Side-chain changes in a minibinder against an anti-sigma factor antagonist

The site on the anti-sigma factor antagonist from Krasilnikovia cinnamomea posed a mixed chemical problem. Its largely helical surface placed valines, isoleucines and leucines among serines, arginines and acidic residues, so a binder had to cover nonpolar groups while accommodating their polar neighbors. The starting design was a helical minibinder of 67 residues. All structures and binding effects described here were computed, and none was measured.

Target sequence: MPDVCPPLHVDVRRTASVTTVVIAGEVDQVTSAEMSKAVAGVLQEDRNSHVVLDLGNVTFLDSSGIRALVICRGDAEQLGIRLEIRPVHDRVRRVLHVCGLEDLFHLPAA

Starting binder sequence: SNYYFENLSEEEKRAVKEIVEKLEEPPNLEETVEEIERIASEGNDPGSYFLYAIVDALREIIAKRNQ

Co-folded model of the target and the binder:
């Protein structure tokens, strides 16, 4: 049997004006497609022009996770949807800072 | 010099350009490039190739500034 890698935990929460995609776990080569697919689904279904990606319980993000976030932002941008990240774990924020991504996702100034 | 960039999707190419514009004027660009390259080197996948495209673009800028 093939080994099963740890899944991301994904939850979608909607209000009248904001949809929040809550991600928990580690975003890496194995799991990053789950995150980008979940976000793409919300962007295509949702009437809200404001989507929040909650990464507060994401403790690890590598190059695959970075690419997946960039894809998510590109999808939102094409649809005129504001995609922001809040909250974010300190470890992940540092990676986003190094790669120049903080402003792209509207993170508050540190 | 554009190997990684040319193999990116159009969305990825736009993102690389935007990121490079934000990063090209930091006080310590060489150190920033080295940190991004370290992250990229931890994998061998499309995410790594995306980061290497940023690295290559920033190194071109550094090289032009040293002329």
């Amino acid at each position: 049997m093939p080994d099963v890698c740890p899944p991301l935990h994904v939850d979608v929460r909607r209000t009248a004006s904001v949809t929040t995609v809550v991600i928990a776990g580690e975003v890496d080569q194995v799991t990053s497609a789950e995150m980008s697919k979940a976000v793409a689904g919300v962007l295509q279904e949702d009437r809200n022009s404001h989507v929040v990606l909650d990464l507060g319980n994401v403790t690890f993000l590598d190059s695959s996770g970075i690419r997946a976030l960039v894809i998510c932002r590109g999808d939102a941008e094409q649809l005129g949807i504001r995609l922001e990240i809040r909250p974010v774990h300190d470890r992940v924020r540092r990676v986003l800072h190094v790669c120049g991504l903080e402003d792209l996702f509207h993170l508050p100034a540190a | 010099s554009n190997y990684y960039f040319e193999n990116l999707s159009e969305e990825e190419k736009r993102a690389v350009k935007e990121i490079v514009e934000k990063l090209e004027e930091p006080p310590n660009l060489e150190e920033t490039v080295e940190e991004i390259e370290r992250i990229a080197s931890e994998g061998n996948d499309p995410g790594s190739y995306f980061l290497y495209a940023i690295v290559d673009a920033l190194r071109e800028i550094i090289a032009k500034r040293n002329q």

The first candidate carried K22->A in the binder's second helix, where the lysine had rested against target D103 and formed a salt bridge with it. The modelled interaction got stronger, and this became the best design so far. Alanine only grazed target G100. The contacts did not explain the gain, although an exposed salt bridge can return little for the cost of ordering a long side chain.

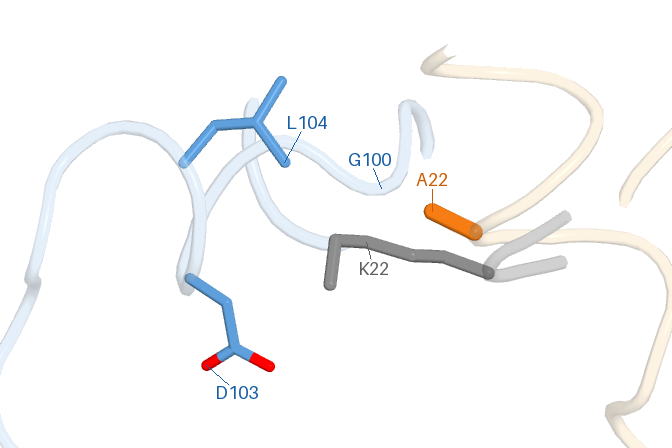
K22->A beside target G100, D103 and L104, with the old side chain in gray, the new one in orange and target residues in blue. These views use one predicted model apiece and draw its polar contacts as dashes; the description keeps to bonds found in a majority of the models.

The next candidate combined E11->R in the second helix with E30->D in the third. Binder E11 had touched target I71 and hydrogen-bonded to the backbone of D75, close to that residue's negative charge, while E30 had no lasting target contact. The modelled interface deteriorated sharply, and both substitutions were dropped. R11 formed a salt bridge with target D75, and D30 remained without a steady partner. These contacts did not account for the loss, and neither substitution could be blamed separately.

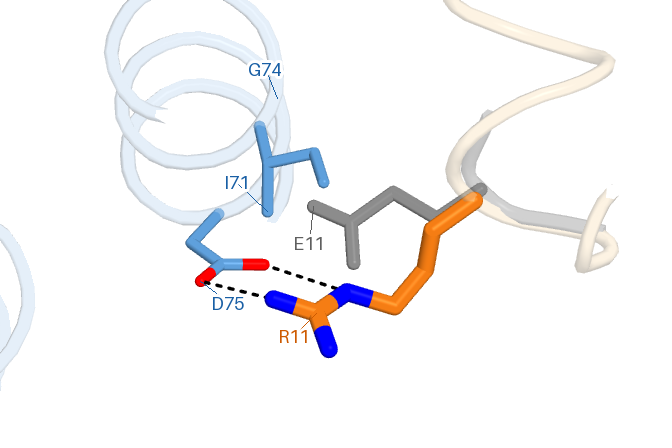
E11->R with target I71, G74 and D75.

A15->S changed a second-helix alanine that lightly touched target V70. It was predicted to be very damaging and was discarded. No reliable bound arrangement emerged. Possibly the added hydroxyl was too bulky or too polar for the space beside the valine.

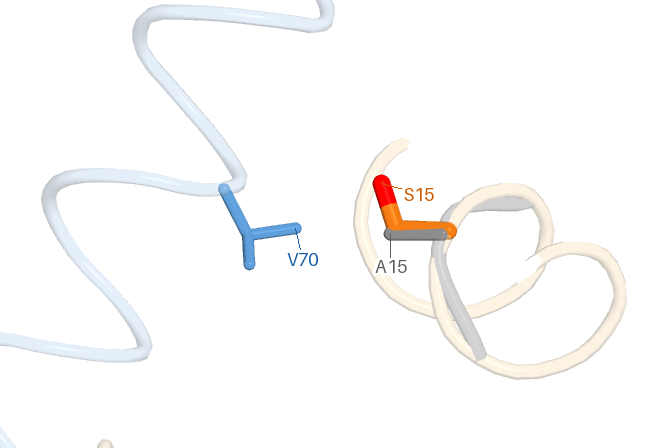
A15->S near target V70, with the variant overlaid on the earlier design's pose.

In the third helix, I39->L replaced a residue in glancing contact with target S63, I66, V95, V98 and C99. The substitution was predicted to be tolerated, with essentially no change, and isoleucine was retained. Leucine brushed the same residues, although binder E11 lost its packing against target I71, as did binder F50 against target R67. Either of these equally sized hydrophobic side chains apparently suited the space.

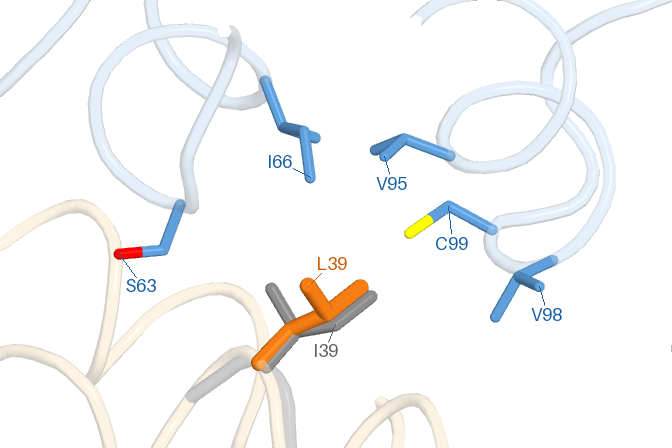
I39->L among target S63, I66, V95, V98 and C99.

P46->E altered the start of the fourth helix, where proline lay against target R67. The modelled interaction got much weaker, so proline stayed. Glutamate still touched the arginine but formed no salt bridge, and binder E18 lost contact with target L104. The rigidity of proline may have mattered more here than a complementary charge.

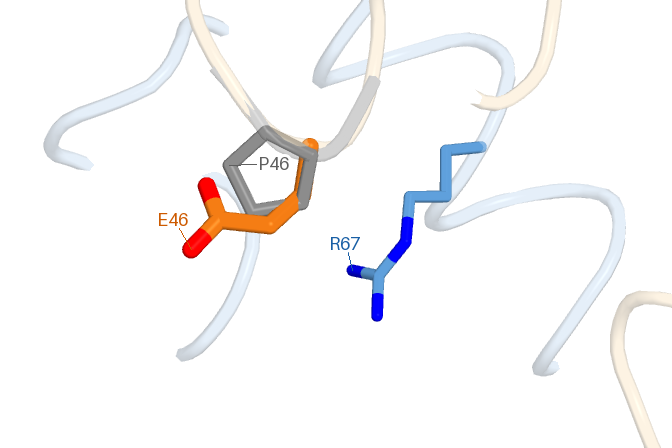
P46->E next to target R67.

L23->A shortened a second-helix side chain that had covered target C99 and G100. This was predicted to be strongly damaging and was not kept. Alanine made no persistent target contact. Binder E11 also lost its hydrogen bond to the backbone of target D75, and binder E18 its packing against target L104. The leucine's nonpolar bulk probably helped seat the helix.

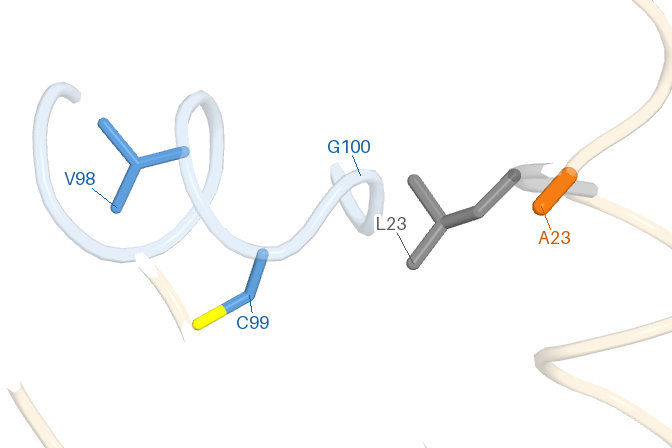
L23->A with target V98, C99 and G100.

Another candidate paired E35->I in the third helix with F50->Y in the fourth. The glutamate had leaned on target V98, and the phenylalanine on target R67 and V70. A large deterioration of the modelled interface followed, and neither substitution was retained. The binder could not be placed with confidence. An awkwardly buried tyrosine hydroxyl or a branched side chain in the helix could have contributed, but their effects were inseparable.

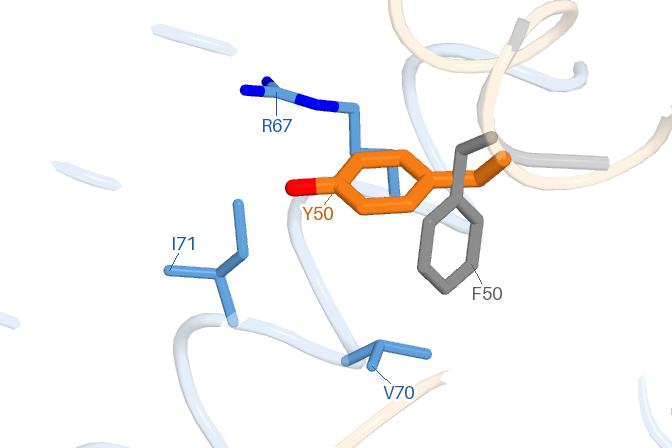
F50->Y near target R67, V70 and I71, superimposed on the earlier design's pose.

E12->K reversed the charge of a second-helix residue that formed a salt bridge with target R67. The modelled interaction became far weaker, leaving glutamate in place. The variant had no dependable binding geometry, plausibly because attraction to the arginine had turned into repulsion.

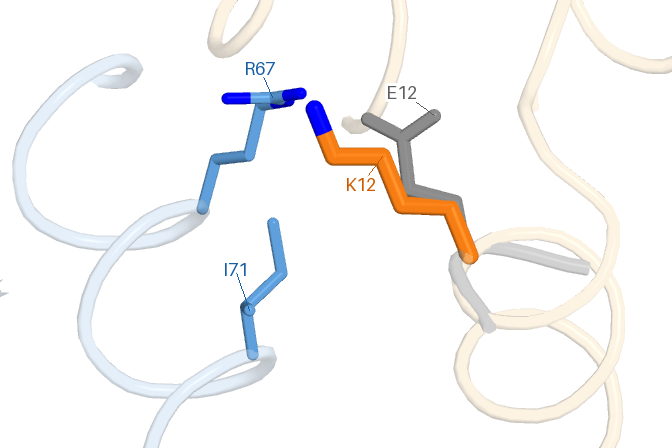
E12->K beside target R67 and I71, laid over the earlier design's pose.

In the loop before the fourth helix, D45->E lengthened a side chain that hydrogen-bonded to target S64. The prediction was that this would be highly damaging, and aspartate was kept. Glutamate lost that bond and only skimmed target Q29, to which binder N44 gained a hydrogen bond. The side-chain bond from binder S48 to target S63 disappeared, along with the packing of binder E11 on target I71 and binder F50 on target R67. The loop seemed to need the shorter reach of aspartate.

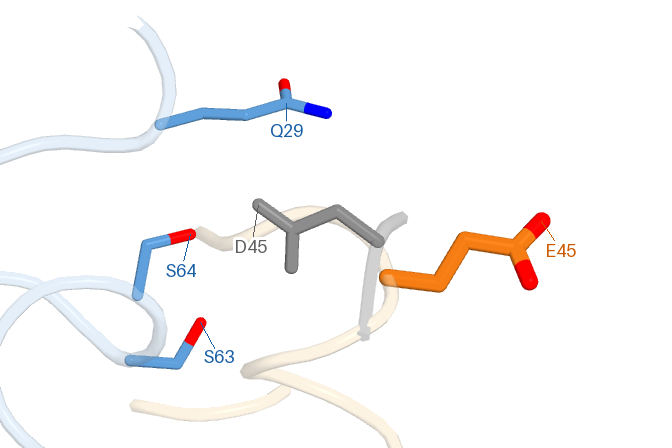
D45->E with target Q29, S63 and S64.

A15->G removed the second-helix methyl group that brushed target V70. The modelled interface improved, and G15 joined A22 in the best design so far. Glycine stayed in marginal contact with the valine, while binder A22 settled against target G100 and binder I39 against target S63. Binder E11 lost its packing on target I71 and its bond to the D75 backbone, and binder S48 lost its side-chain bond to target S63. Together with the serine result, this suggested that less bulk let the helix sit more favorably, despite glycine's usual cost to helix stability.

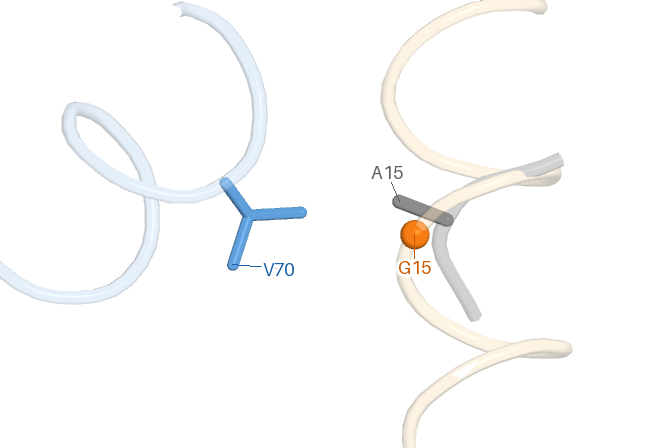
A15->G opposite target V70.

L23->Y put an aromatic ring where the binder's leucine had met target C99 and G100. The modelled interaction weakened greatly, and the candidate was set aside. Tyrosine still covered both residues and added hydrogen bonds to the backbone of target V98 and G100. However, the recently gained packing of binder A22 and I39 was lost, suggesting that the larger ring displaced other parts of the interface.

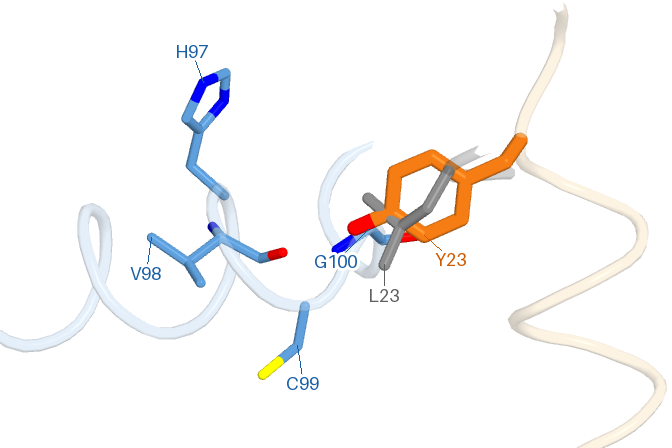
L23->Y alongside target H97, V98, C99 and G100.

E11->Y replaced a binder glutamate that by then only grazed target I71 and D75. It was predicted to be damaging and was not carried forward. Tyrosine lay against target I71, G74 and D75 and hydrogen-bonded to D75 and Q78. Binder E12 gained packing on target R67 and binder F50 on target I66, while binder A22 lost its packing on target G100. That loss may have mattered, but the otherwise richer contacts offered no clear explanation.

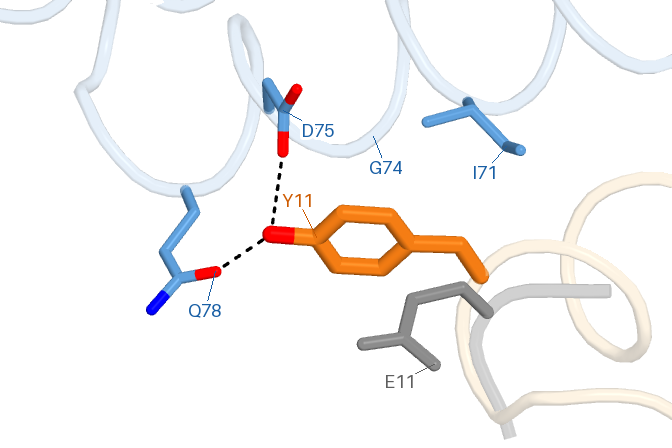
E11->Y with target I71, G74, D75 and Q78.

In the fourth helix, G47->E added a side chain where glycine had been just within reach of target S63, S64 and R67. The modelled interface deteriorated severely, so glycine remained. No trustworthy placement of the binder was found. There was probably too little room for glutamate against the target helix, even with an arginine nearby.

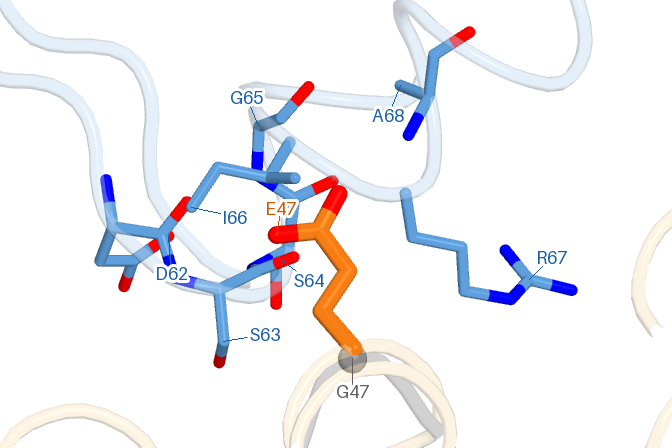
G47->E against target residues D62 through A68, with the variant placed on the earlier design's pose.

E12->W and S48->Q were tried together. Binder E12 had paired with the charge of target R67, and S48, in the fourth helix, had made a backbone hydrogen bond to target S63. The combination was predicted to be very damaging and was dropped. Its bound arrangement was uncertain. Loss of the salt bridge would fit the earlier lysine result, but crowding by either new side chain was also possible.

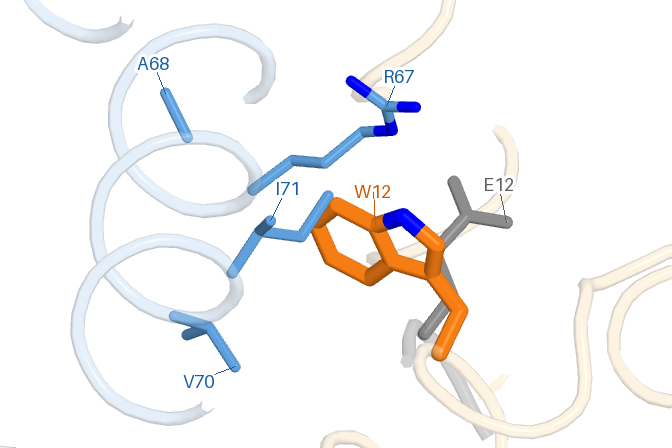
E12->W near target R67, A68, V70 and I71, overlaid on the earlier design's pose.

E35->R reversed the charge of the third-helix residue resting on target V98. The modelled interaction got much weaker, and the best design so far stood. Arginine kept the valine contact. Binder E12 gained packing on target R67, and binder R14 reached target G74 and hydrogen-bonded to Q78, while binder A22 lost its packing on target G100. Repulsion from nearby target R94 was conceivable, though the contacts did not establish a cause.

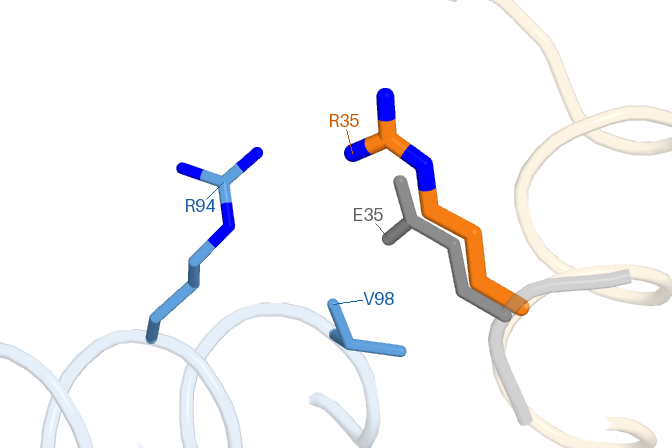
E35->R beside target R94 and V98.

Y52->K changed a fourth-helix residue with no regular target contact. It was predicted to be severely damaging, and tyrosine was retained. The variant could not be positioned reliably on the target. Direct contacts offered no explanation, so the ring may have supported the binder's own fold.

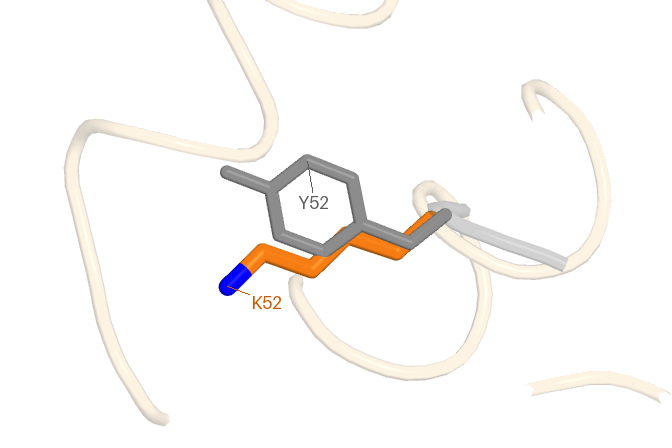
Y52->K superimposed on the earlier design's pose, with no target residue close enough to be drawn.

A further candidate joined E11->R with I54->V in the fourth helix. Binder E11 had lightly touched target I71 and D75, and I54 had no sustained target contact. The modelled interaction got stronger, and both substitutions entered the best design so far. R11 lay against target I71 and formed a salt bridge with D75, while V54 stayed out of steady contact. Binder E12 gained packing on target R67, and binder R14 touched target G74 and hydrogen-bonded to the I71 backbone. Charge pairing was a plausible contributor, but the same bridge had appeared in the much weaker modelled complex containing E30->D. The accompanying substitution or the presence of G15 could have made the difference.

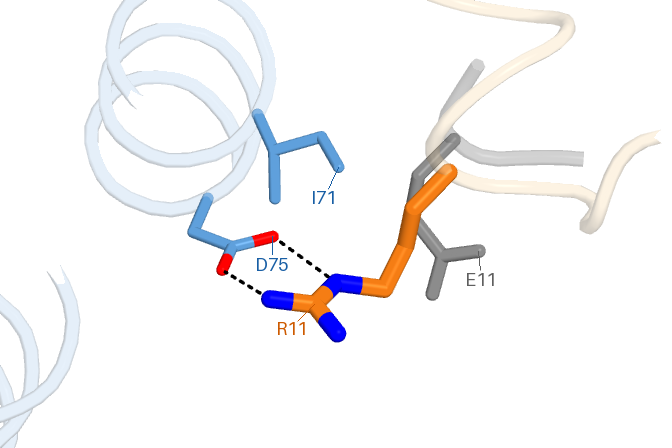
E11->R with target I71 and D75.

L23->Q was combined with D45->E. The binder's leucine had covered target C99 and G100, and its aspartate had touched target Q29 and hydrogen-bonded to S64. The modelled interface deteriorated, and neither was adopted. Q23 exchanged packing for hydrogen bonds to the backbone of target V98 and C99. E45 lost the serine bond and only brushed target Q29, against which binder N44 now rested. Both losses echoed earlier candidates, and either could have been responsible.

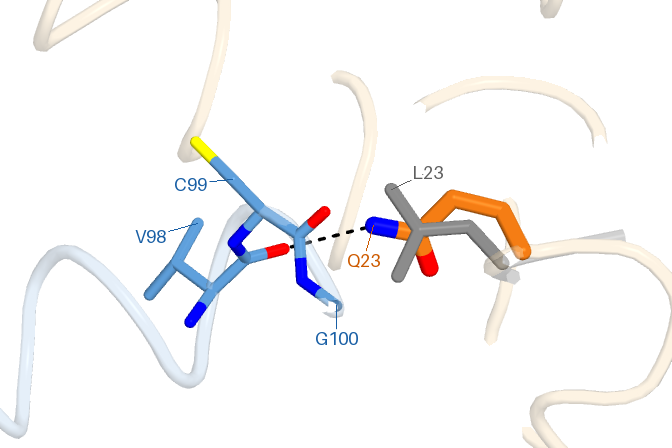
L23->Q next to target V98, C99 and G100.

F50->M replaced the fourth-helix ring that lay across target R67 and V70. A weaker modelled interaction resulted, so phenylalanine stayed. Methionine contacted target I66 and R67 but no longer packed against V70, and binder S48 regained its side-chain bond to target S63. The flexible chain probably covered the valine less well than a broad, rigid ring.

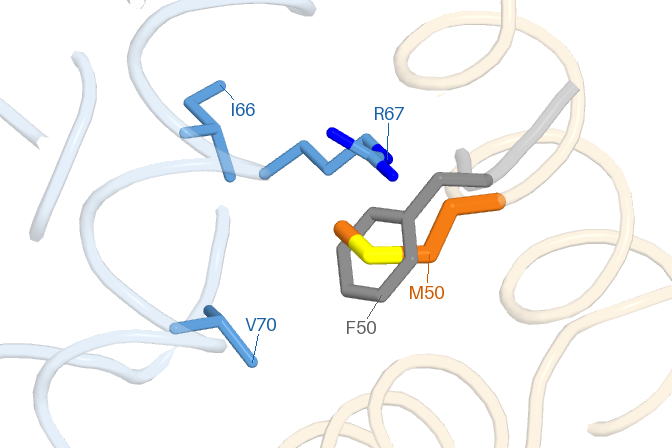
F50->M among target I66, R67 and V70.

The best design overall carried E11->R, A15->G, K22->A and I54->V. Its modelled interaction was far stronger than that of the starting design, and its interface was predicted with confidence.

Final binder sequence: SNYYFENLSEREKRGVKEIVEALEEPPNLEETVEEIERIASEGNDPGSYFLYAVVDALREIIAKRNQ

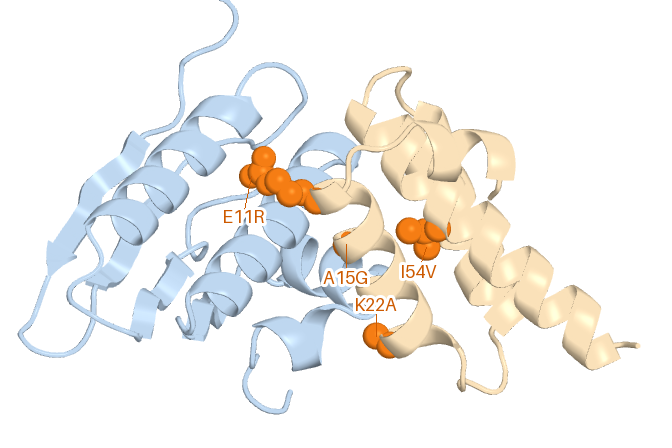
The whole final complex, with the target in pale blue, the binder in pale orange and side chains that differ from the start as orange spheres.

The predictions favored a binder that covered the target's nonpolar surface with closely fitting side chains: leucine at binder position 23 over target C99 and G100, and phenylalanine at 50 over target R67 and V70. Position 39 accepted isoleucine or leucine. Binder I19 on target V70 and L101, I36 on target V98, and L51 on target S63 and I66 completed this surface, though none was varied. Small residues were preferred nearby, with glycine at binder positions 15 and 47 and alanine at 22.

Around that surface, the predictions favored binder E12 and P46 against target R67, binder D45 bonded to target S64, and binder E35 on target V98, with the backbone of binder S48 bonded to target S63. Binder R11 and R14 both paired with target D75 in the final model, although R11 was favored only in the company of V54 and G15. The changes to avoid, by these predictions, were added bulk at binder positions 15 and 47, positive charge at 12 and 35, glutamate at 45 or 46, tyrosine at 11, a small or aromatic replacement at 23, and loss of the rings at 50 and 52. Extra hydrogen bonds alone were a poor guide to a better modelled interface.